A lone tryptophan, sharing a helix with two histidines and flanked by proline-rich loops, marks this site on a YdcF family protein from Opitutaceae. The binder is an antibody Fv. All structures and outcomes here come from computation, not from an assay.

Target sequence: MSLPAAEIVYRYLAPRSPLPGEPCDAIIGFGHFDLRIARHCGHLWQAGAAPRLIFTGGVGAGSADLGQPEATAFAATLRAEFPLIPTEALLIEPDSTNTGENVRFTLERARAAGWALDRVVLVATPFRQRRVMRTWQAQGPVGSIALASPPPSDFDQDIARFAEKQENLVAQLPGEIDRLISYANHGWITSETVPAEVLTAAHELRR

Starting antibody: VH: DVQLKQSGPGLVQPSQSLSITCTVSGFSLTKFNIHWVRQSPGKGLEWLGVIQTNGNTYYNAAFISRLTISKDNSKSQVFFKMNSLQANDTGIYYCGRGGAGLPATYWGQGTSVTVSS VL: DIQMTQTTSSLSASLGDRVTISCRASQDIDFYLNWYQQKPDGTVKLLIYYARELESGVPSRFSGSGSGTDYSLTISNLEQEDIATYFCQQSDSSSPTFGGGTKLEIK

Predicted complex (target, then binder):
Amino acid sequence: MSLPAAEIVYRYLAPRSPLPGEPCDAIIGFGHFDLRIARHCGHLWQAGAAPRLIFTGGVGAGSADLGQPEATAFAATLRAEFPLIPTEALLIEPDSTNTGENVRFTLERARAAGWALDRVVLVATPFRQRRVMRTWQAQGPVGSIALASPPPSDFDQDIARFAEKQENLVAQLPGEIDRLISYANHGWITSETVPAEVLTAAHELRR
Amino acid sequence: DVQLKQSGPGLVQPSQSLSITCTVSGFSLTKFNIHWVRQSPGKGLEWLGVIQTNGNTYYNAAFISRLTISKDNSKSQVFFKMNSLQANDTGIYYCGRGGAGLPATYWGQGTSVTVSS
Amino acid sequence: DIQMTQTTSSLSASLGDRVTISCRASQDIDFYLNWYQQKPDGTVKLLIYYARELESGVPSRFSGSGSGTDYSLTISNLEQEDIATYFCQQSDSSSPTFGGGTKLEIK
Repeated sequence: MSLPAAEIVYRYLAPRSPLPGEPCDAIIGFGHFDLRIARHCGHLWQAGAAPRLIFTGGVGAGSADLGQPEATAFAATLRAEFPLIPTEALLIEPDSTNTGENVRFTLERARAAGWALDRVVLVATPFRQRRVMRTWQAQGPVGSIALASPPPSDFDQDIARFAEKQENLVAQLPGEIDRLISYANHGWITSETVPAEVLTAAHELRR
Repeated sequence: DVQLKQSGPGLVQPSQSLSITCTVSGFSLTKFNIHWVRQSPGKGLEWLGVIQTNGNTYYNAAFISRLTISKDNSKSQVFFKMNSLQANDTGIYYCGRGGAGLPATYWGQGTSVTVSS
Repeated sequence: DIQMTQTTSSLSASLGDRVTISCRASQDIDFYLNWYQQKPDGTVKLLIYYARELESGVPSRFSGSGSGTDYSLTISNLEQEDIATYFCQQSDSSSPTFGGGTKLEIK
């Protein structure tokens, strides 16, 4: 297995948009065991990226050690570290179990609260950021604009963070590329042409 | 075209107050927080405080007893007032709009302040 | 407060040189590290945010690196206009703090 190949795939999976010149409507944190998502959403709020936050995510196999739904753990982290964010600025969607449900259940909660989602900042753990973007494009509000803002990171640090949770990041990278292709074939996410270099790197990672 | 232009007197006598007006253009004070930072020979760059979009203020604990930040959204102006200046308050005072750079991605030109008798 | 240390207060280099300026935080700041340039006339601009992301309009000869507590700014081909003081700054906490600065001069 080649670390250069793994980093090629990782960088493709973790896009980043420039921060918005005008505030977006909301910052949306997508559930994972990676609590940096919650902290980064707090930093984005402080930077003026949007006045409102939504955390989405239930209990998944990789997040069982959180002891609660991912979105609820994120909310606890945000309140502890960013106490100046108003309580009413945050919505919690704790029932979803996959990225498609994250998007659809978020839309339901935002609609019920009267929150616009015309421009949003989407925050996921870095290696899942691209699929979150494509899921939002397929299942989010028609014409909405989504900006990608994964927590700042580097590949080596993410490997270590995943290892601390007894997870193998490198082993998960080829499957994420596979999902970008197969989910688009099913219409669950928008399609894209994966660059040949990325496809080659993902193939090399399969042992 | 984000701009922050600062005005205010540059020379202050000890024990007097410093007032600086930061006039912004290219964005709305209802959408962005404004921070204040100073640069002094003895302490370098120090964050002083912030006024948030809703008018709430948050100050560095070292300055809270003598610092007031306020704004007029309709005039696109932020007002900085610091009381009881002493010689060690000499420095350059900046307003700034947050973003990727917090406290400031966009900086005012600075107001040079000298405290002397 | 998180203390930011730039141990080199002044640095001289020749045009065309590769220059590296270092910054250390008193605790892990998780890549929430900015670099600013202050020109001799006092004007300040953001160069790099999130430790490595180049702000719009900043020349590609500037780059950032590092993780944890140790970060660096690199200028890969020093130009006359790069005469300035460079500050690191952490935004991991709600109370931003700055390094003491590194003044860059041309030999």

H: and L: mark the antibody's heavy and light chains, and unprefixed residues belong to the target. Numbering runs sequentially along each chain.

## Design 1

Do H:Y58W, H:G99R and L:Y50F undermine what the starting design already does well? No, they are predicted to build on it, and all three are carried forward.

In CDR-H3, H:Gly99 only grazes Ala47, whereas arginine reaches the backbone of Leu19 and Pro20 with hydrogen bonds. In CDR-L2, L:Phe50 keeps His40 and Pro152 and trades Arg16 for Leu19 and Leu44, suitably nonpolar neighbours for a ring without a hydroxyl. H:Trp58 rests on Leu84, like the tyrosine it replaces. Framework residue L:Tyr49 also gains a hydrogen bond to the Leu19 backbone. No substitution can be credited alone.

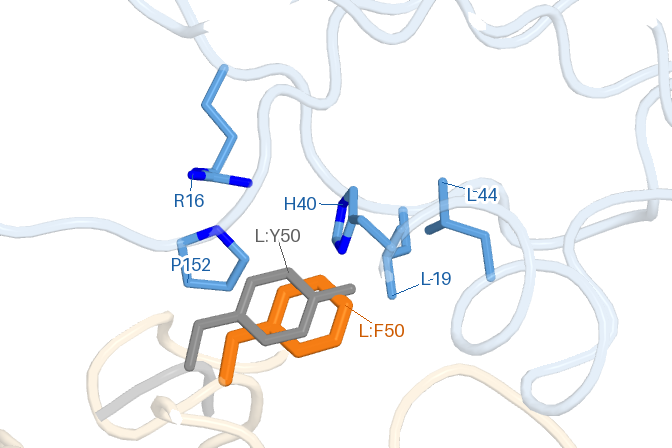
L:Y50F, with the old side chain gray, the new one orange, and target residues Arg16, Leu19, His40, Leu44 and Pro152 blue. Dashes in these pictures mark polar contacts in a single prediction; only those that persist from model to model count as bonds in the text.

## Design 2

Do L:F31L and L:E53I disrupt association with the target? Yes, predicted association is severely disrupted.

In CDR-L1, L:Phe31 lies across Pro152, Ser153, Asp154 and Gln157, while leucine covers only the first two. Isoleucine still touches Arg16 but cannot replace the salt bridge from L:Glu53. Hydrogen bonds to the Leu19 and Ser153 backbones also disappear.

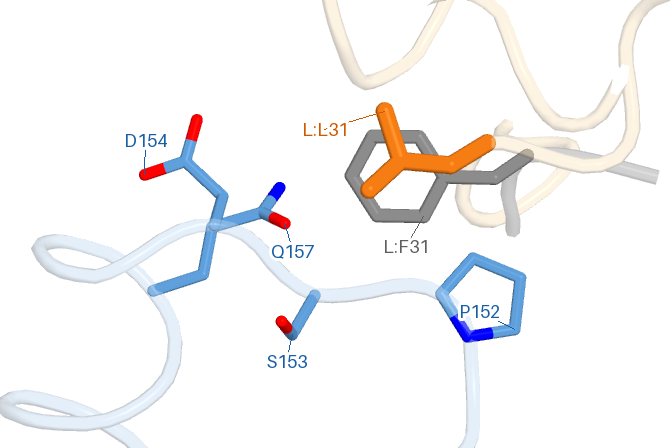
L:F31L beside Pro152, Ser153, Asp154 and Gln157.

## Design 3

Assume H:F32L is introduced. Is binding predicted to drop? Yes, it is predicted to drop.

The CDR-H1 phenylalanine leans against Glu22 and Pro23, while leucine merely brushes Gly21. The ring's reach and shape probably suit this loop better.

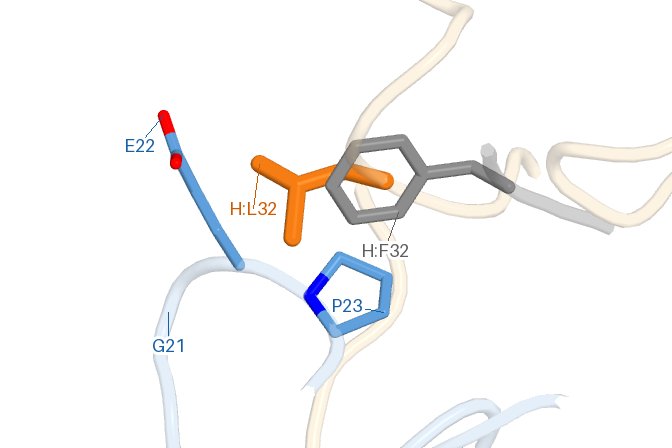
H:F32L beside Gly21, Glu22 and Pro23.

## Design 4

Is the effect of H:F32Y, H:L102Y and L:Y32R on affinity positive, negative or null? Negative, as modelled.

H:Tyr32 loses Glu22 and Pro23 despite keeping a ring. In CDR-L1, arginine preserves the hydrogen bond from L:Tyr32 to His40 but not the packing against it. H:Tyr102, replacing a largely idle leucine, meets Leu19 and bonds to the Ser17 backbone. The antibody also shifts on the target, which blurs each substitution's share.

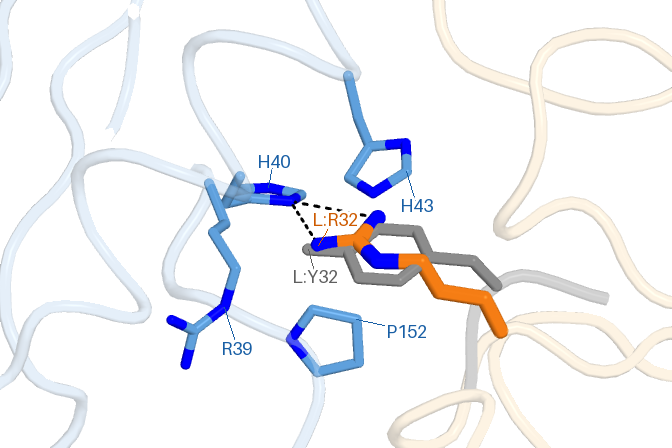
L:Y32R among Arg39, His40, His43 and Pro152.

## Design 5

Would L:F31G and L:Y32W disrupt binding? Yes, computed binding is badly disrupted.

The original neighbouring rings span the Pro152 loop and both histidines. With one removed and the other enlarged, the antibody cannot be placed reliably, so there are no new contacts to interpret.

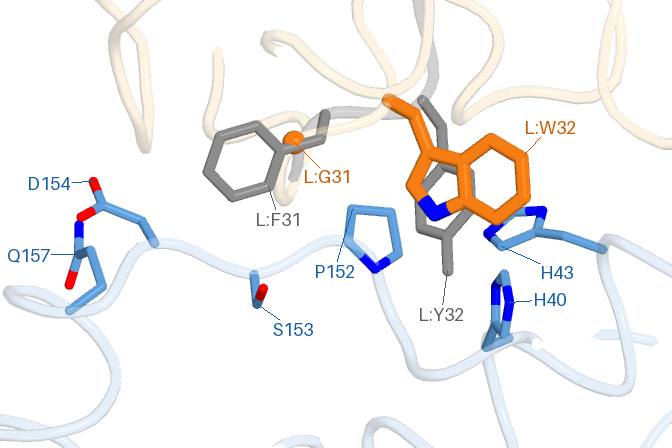
L:F31G and L:Y32W near His40, His43, Pro152 and Gln157.

## Design 6

Is L:F31G alone enhancing, neutral or detrimental for affinity? Strongly detrimental, by prediction.

Glycine keeps only a faint touch on Pro152 out of the patch that phenylalanine covers. Lost packing is the likely cause, perhaps compounded by a more flexible loop.

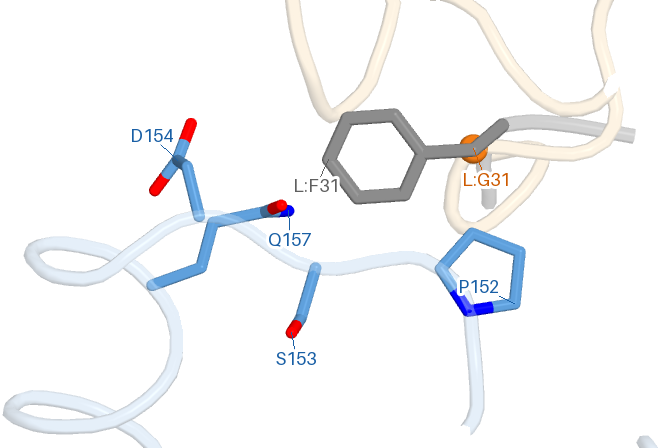
L:F31G facing Pro152, Ser153, Asp154 and Gln157.

## Design 7

Does L:Y32K undermine the best design so far? Yes, it is predicted to undermine it greatly.

Tyrosine hydrogen-bonds to His40 while fitting against His40, His43 and Pro152. With lysine, no dependable binding arrangement emerges. A flexible, charged chain seems a poor substitute for a flat ring with a polar tip.

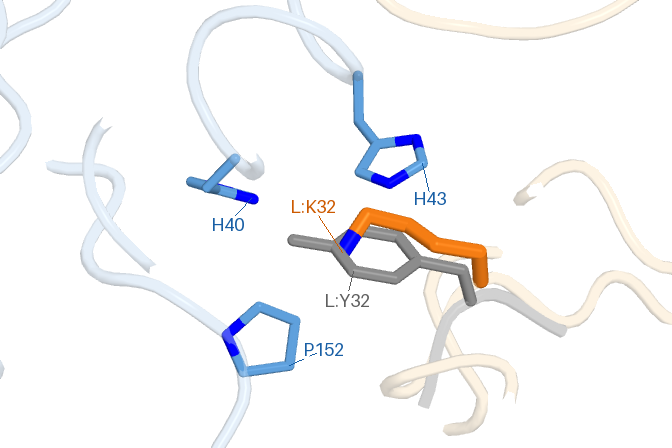
L:Y32K laid onto the earlier design's pose, with His40, His43 and Pro152.

## Design 8

Do H:R97K, L:Y32N and L:S91A disrupt association? Yes, modelled association suffers heavily.

Beforehand, H:Arg97 hardly reaches Gly21, and L:Ser91 bonds to His43 through its own backbone, which alanine also has. Losing L:Tyr32 is therefore the main suspect, though the new complex is too uncertain to confirm this.

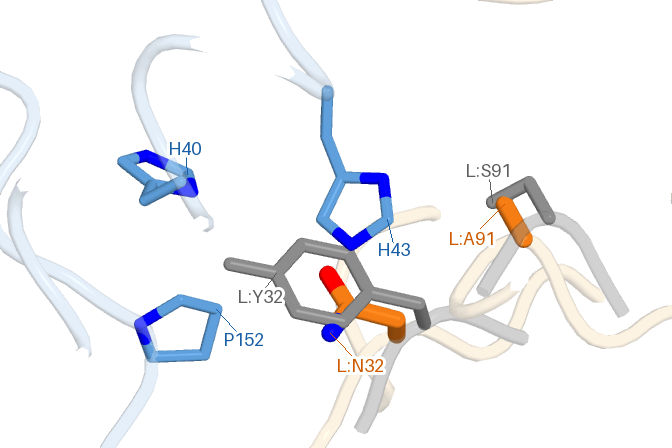
L:Y32N and L:S91A near His40, His43 and Pro152.

## Design 9

Suppose H:R99H and L:R52S are made. Is binding expected to fall? Yes, it is expected to fall.

Histidine touches Leu19 but gives up arginine's hydrogen bonds to the Leu19 and Pro20 backbone. In CDR-L2, the short serine loses the bond from L:Arg52 to the Ser153 backbone. Either loss could matter.

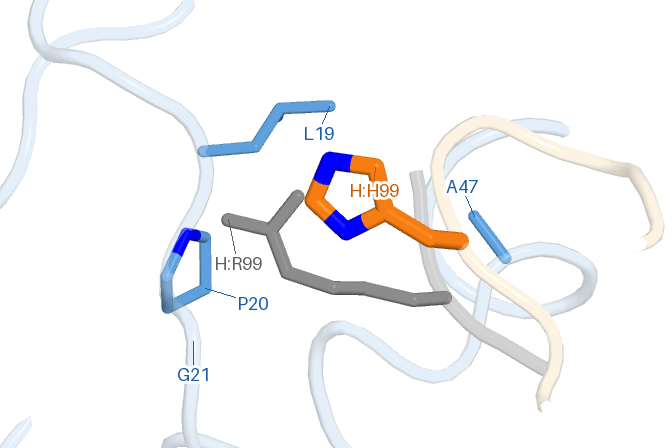
H:R99H beside Leu19, Pro20, Gly21 and Ala47.

## Design 10

Do H:R99N and H:L102V have a positive, negative or null effect on affinity? The predicted effect is negative.

Asparagine likewise rests on Leu19 without arginine's backbone bonds, and valine, like the leucine before it, makes little contact. L:Tyr49 loses its hydrogen bond too. New contacts, including a bond from L:Asp92 to His43, apparently do not compensate.

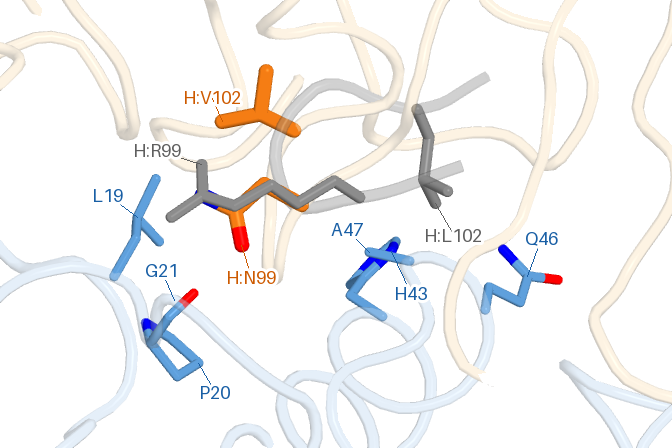
H:R99N and H:L102V near Leu19, Pro20, His43 and Ala47.

## Design 11

Would H:Q52V, L:F31Y and L:Y32L disrupt binding? Yes, predicted binding is much weaker.

L:Leu32 keeps only His43. L:Tyr31 takes over the hydrogen bond to His40 but leaves Ser153, Asp154 and Gln157. In CDR-H2, valine adds Leu84 to glutamine's contact with Trp45, yet the light-chain losses probably outweigh this.

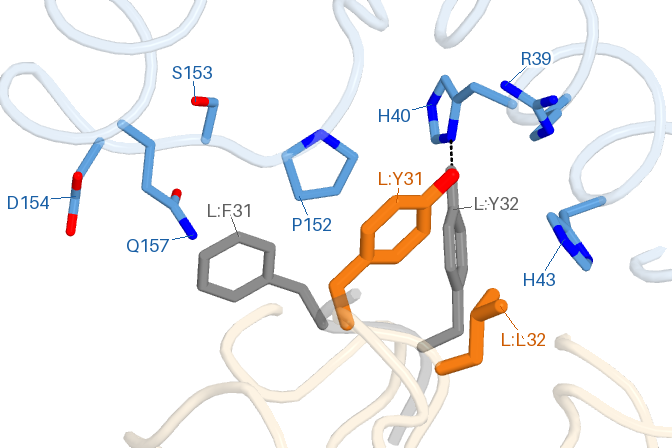
L:F31Y and L:Y32L with His40, His43, Pro152 and Gln157.

## Design 12

How should L:D30N with L:Y32F be classified: enhancing, neutral or detrimental? Highly detrimental to computed affinity.

L:Asp30 only skims Arg36 and Arg161 in the best design so far, while phenylalanine lacks the hydroxyl that lets L:Tyr32 bond to His40. No trustworthy placement results. The hydroxyl may be important, but so may the negative charge near two arginines.

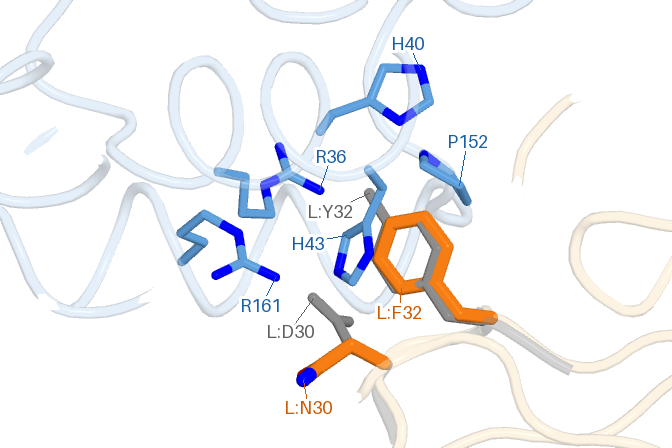
L:D30N and L:Y32F with Arg36, His40, His43, Pro152 and Arg161.

## Design 13

Does H:Q52F undermine what the best design so far does well? No, it is predicted to build on it, and it is kept.

Glutamine contacts only Trp45, whereas phenylalanine also reaches Gln46 and Leu84. A broad nonpolar ring plausibly fills the space between the helix and the Leu84 loop better.

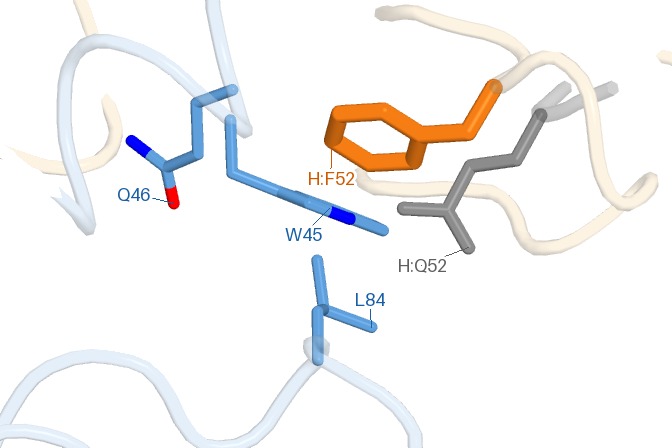
H:Q52F beside Trp45, Gln46 and Leu84.

## Design 14

Do H:R99H and H:G101E disrupt association? No, predicted association is promoted, and both are carried forward.

H:Gly101 has no lasting contact, but glutamate hydrogen-bonds to His43 and Gln46 and lies against both and Ala47. Its carboxylate suits these hydrogen-bond donors. H:His99 again keeps Leu19 while forfeiting the backbone bonds. The contacts suggest that grip on the helix offsets that loss, although neither substitution is tested alone.

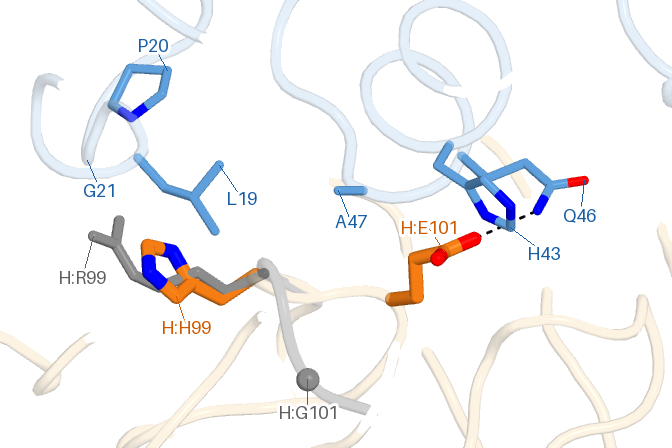
H:R99H and H:G101E with Leu19, Pro20, His43, Gln46 and Ala47.

## Design 15

Assume L:Y49M and L:F50L are introduced. Is binding predicted to drop? Yes, a drop is predicted.

Methionine loses both the packing and the backbone hydrogen bond that L:Tyr49 makes with Leu19. L:Leu50 retains Arg16, His40 and Pro152 but also lets go of Leu19, suggesting that the two rings help hold that residue.

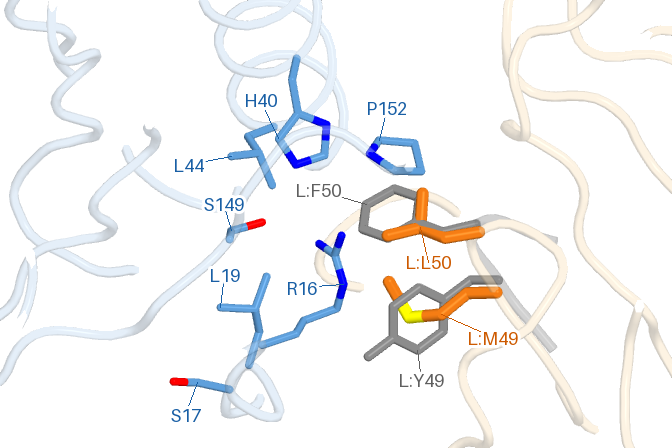
L:Y49M and L:F50L near Arg16, Leu19, His40 and Pro152.

## What the predictions favor

Design 14 is the best overall, with far better predicted binding than the start. It carries H:Q52F, H:Y58W, H:G99H, H:G101E and L:Y50F.

Final antibody: VH: DVQLKQSGPGLVQPSQSLSITCTVSGFSLTKFNIHWVRQSPGKGLEWLGVIFTNGNTWYNAAFISRLTISKDNSKSQVFFKMNSLQANDTGIYYCGRGHAELPATYWGQGTSVTVSS VL: DIQMTQTTSSLSASLGDRVTISCRASQDIDFYLNWYQQKPDGTVKLLIYFARELESGVPSRFSGSGSGTDYSLTISNLEQEDIATYFCQQSDSSSPTFGGGTKLEIK

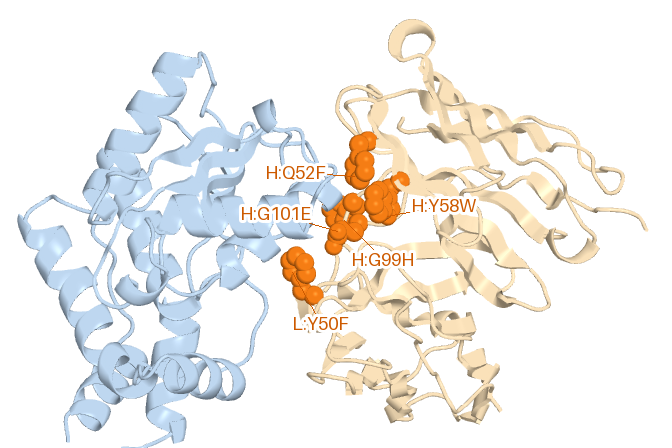
The final complex, with the target pale blue, the binder pale orange and side chains that differ from the start as orange spheres.

The predictions favor an aromatic core in CDR-L1: L:Phe31 across the Pro152 loop, and L:Tyr32 against the histidines with a hydrogen bond to His40. On the heavy chain, they favor H:Phe32 against Glu22 and Pro23, and H:Phe52 between Trp45 and Leu84.

Combined substitutions give less direct support to a hydrogen-bond acceptor such as H:Glu101 facing His43 and Gln46, the rings of L:Tyr49 and L:Phe50 around Leu19, the long donor L:Arg52 at the Ser153 backbone, and the acidic L:Glu53 opposite Arg16.

The changes to avoid are shrinking the core rings or swapping L:Tyr32 for a charged chain. Even exchanging one aromatic residue for another in CDR-L1 appears only in designs predicted to bind far worse.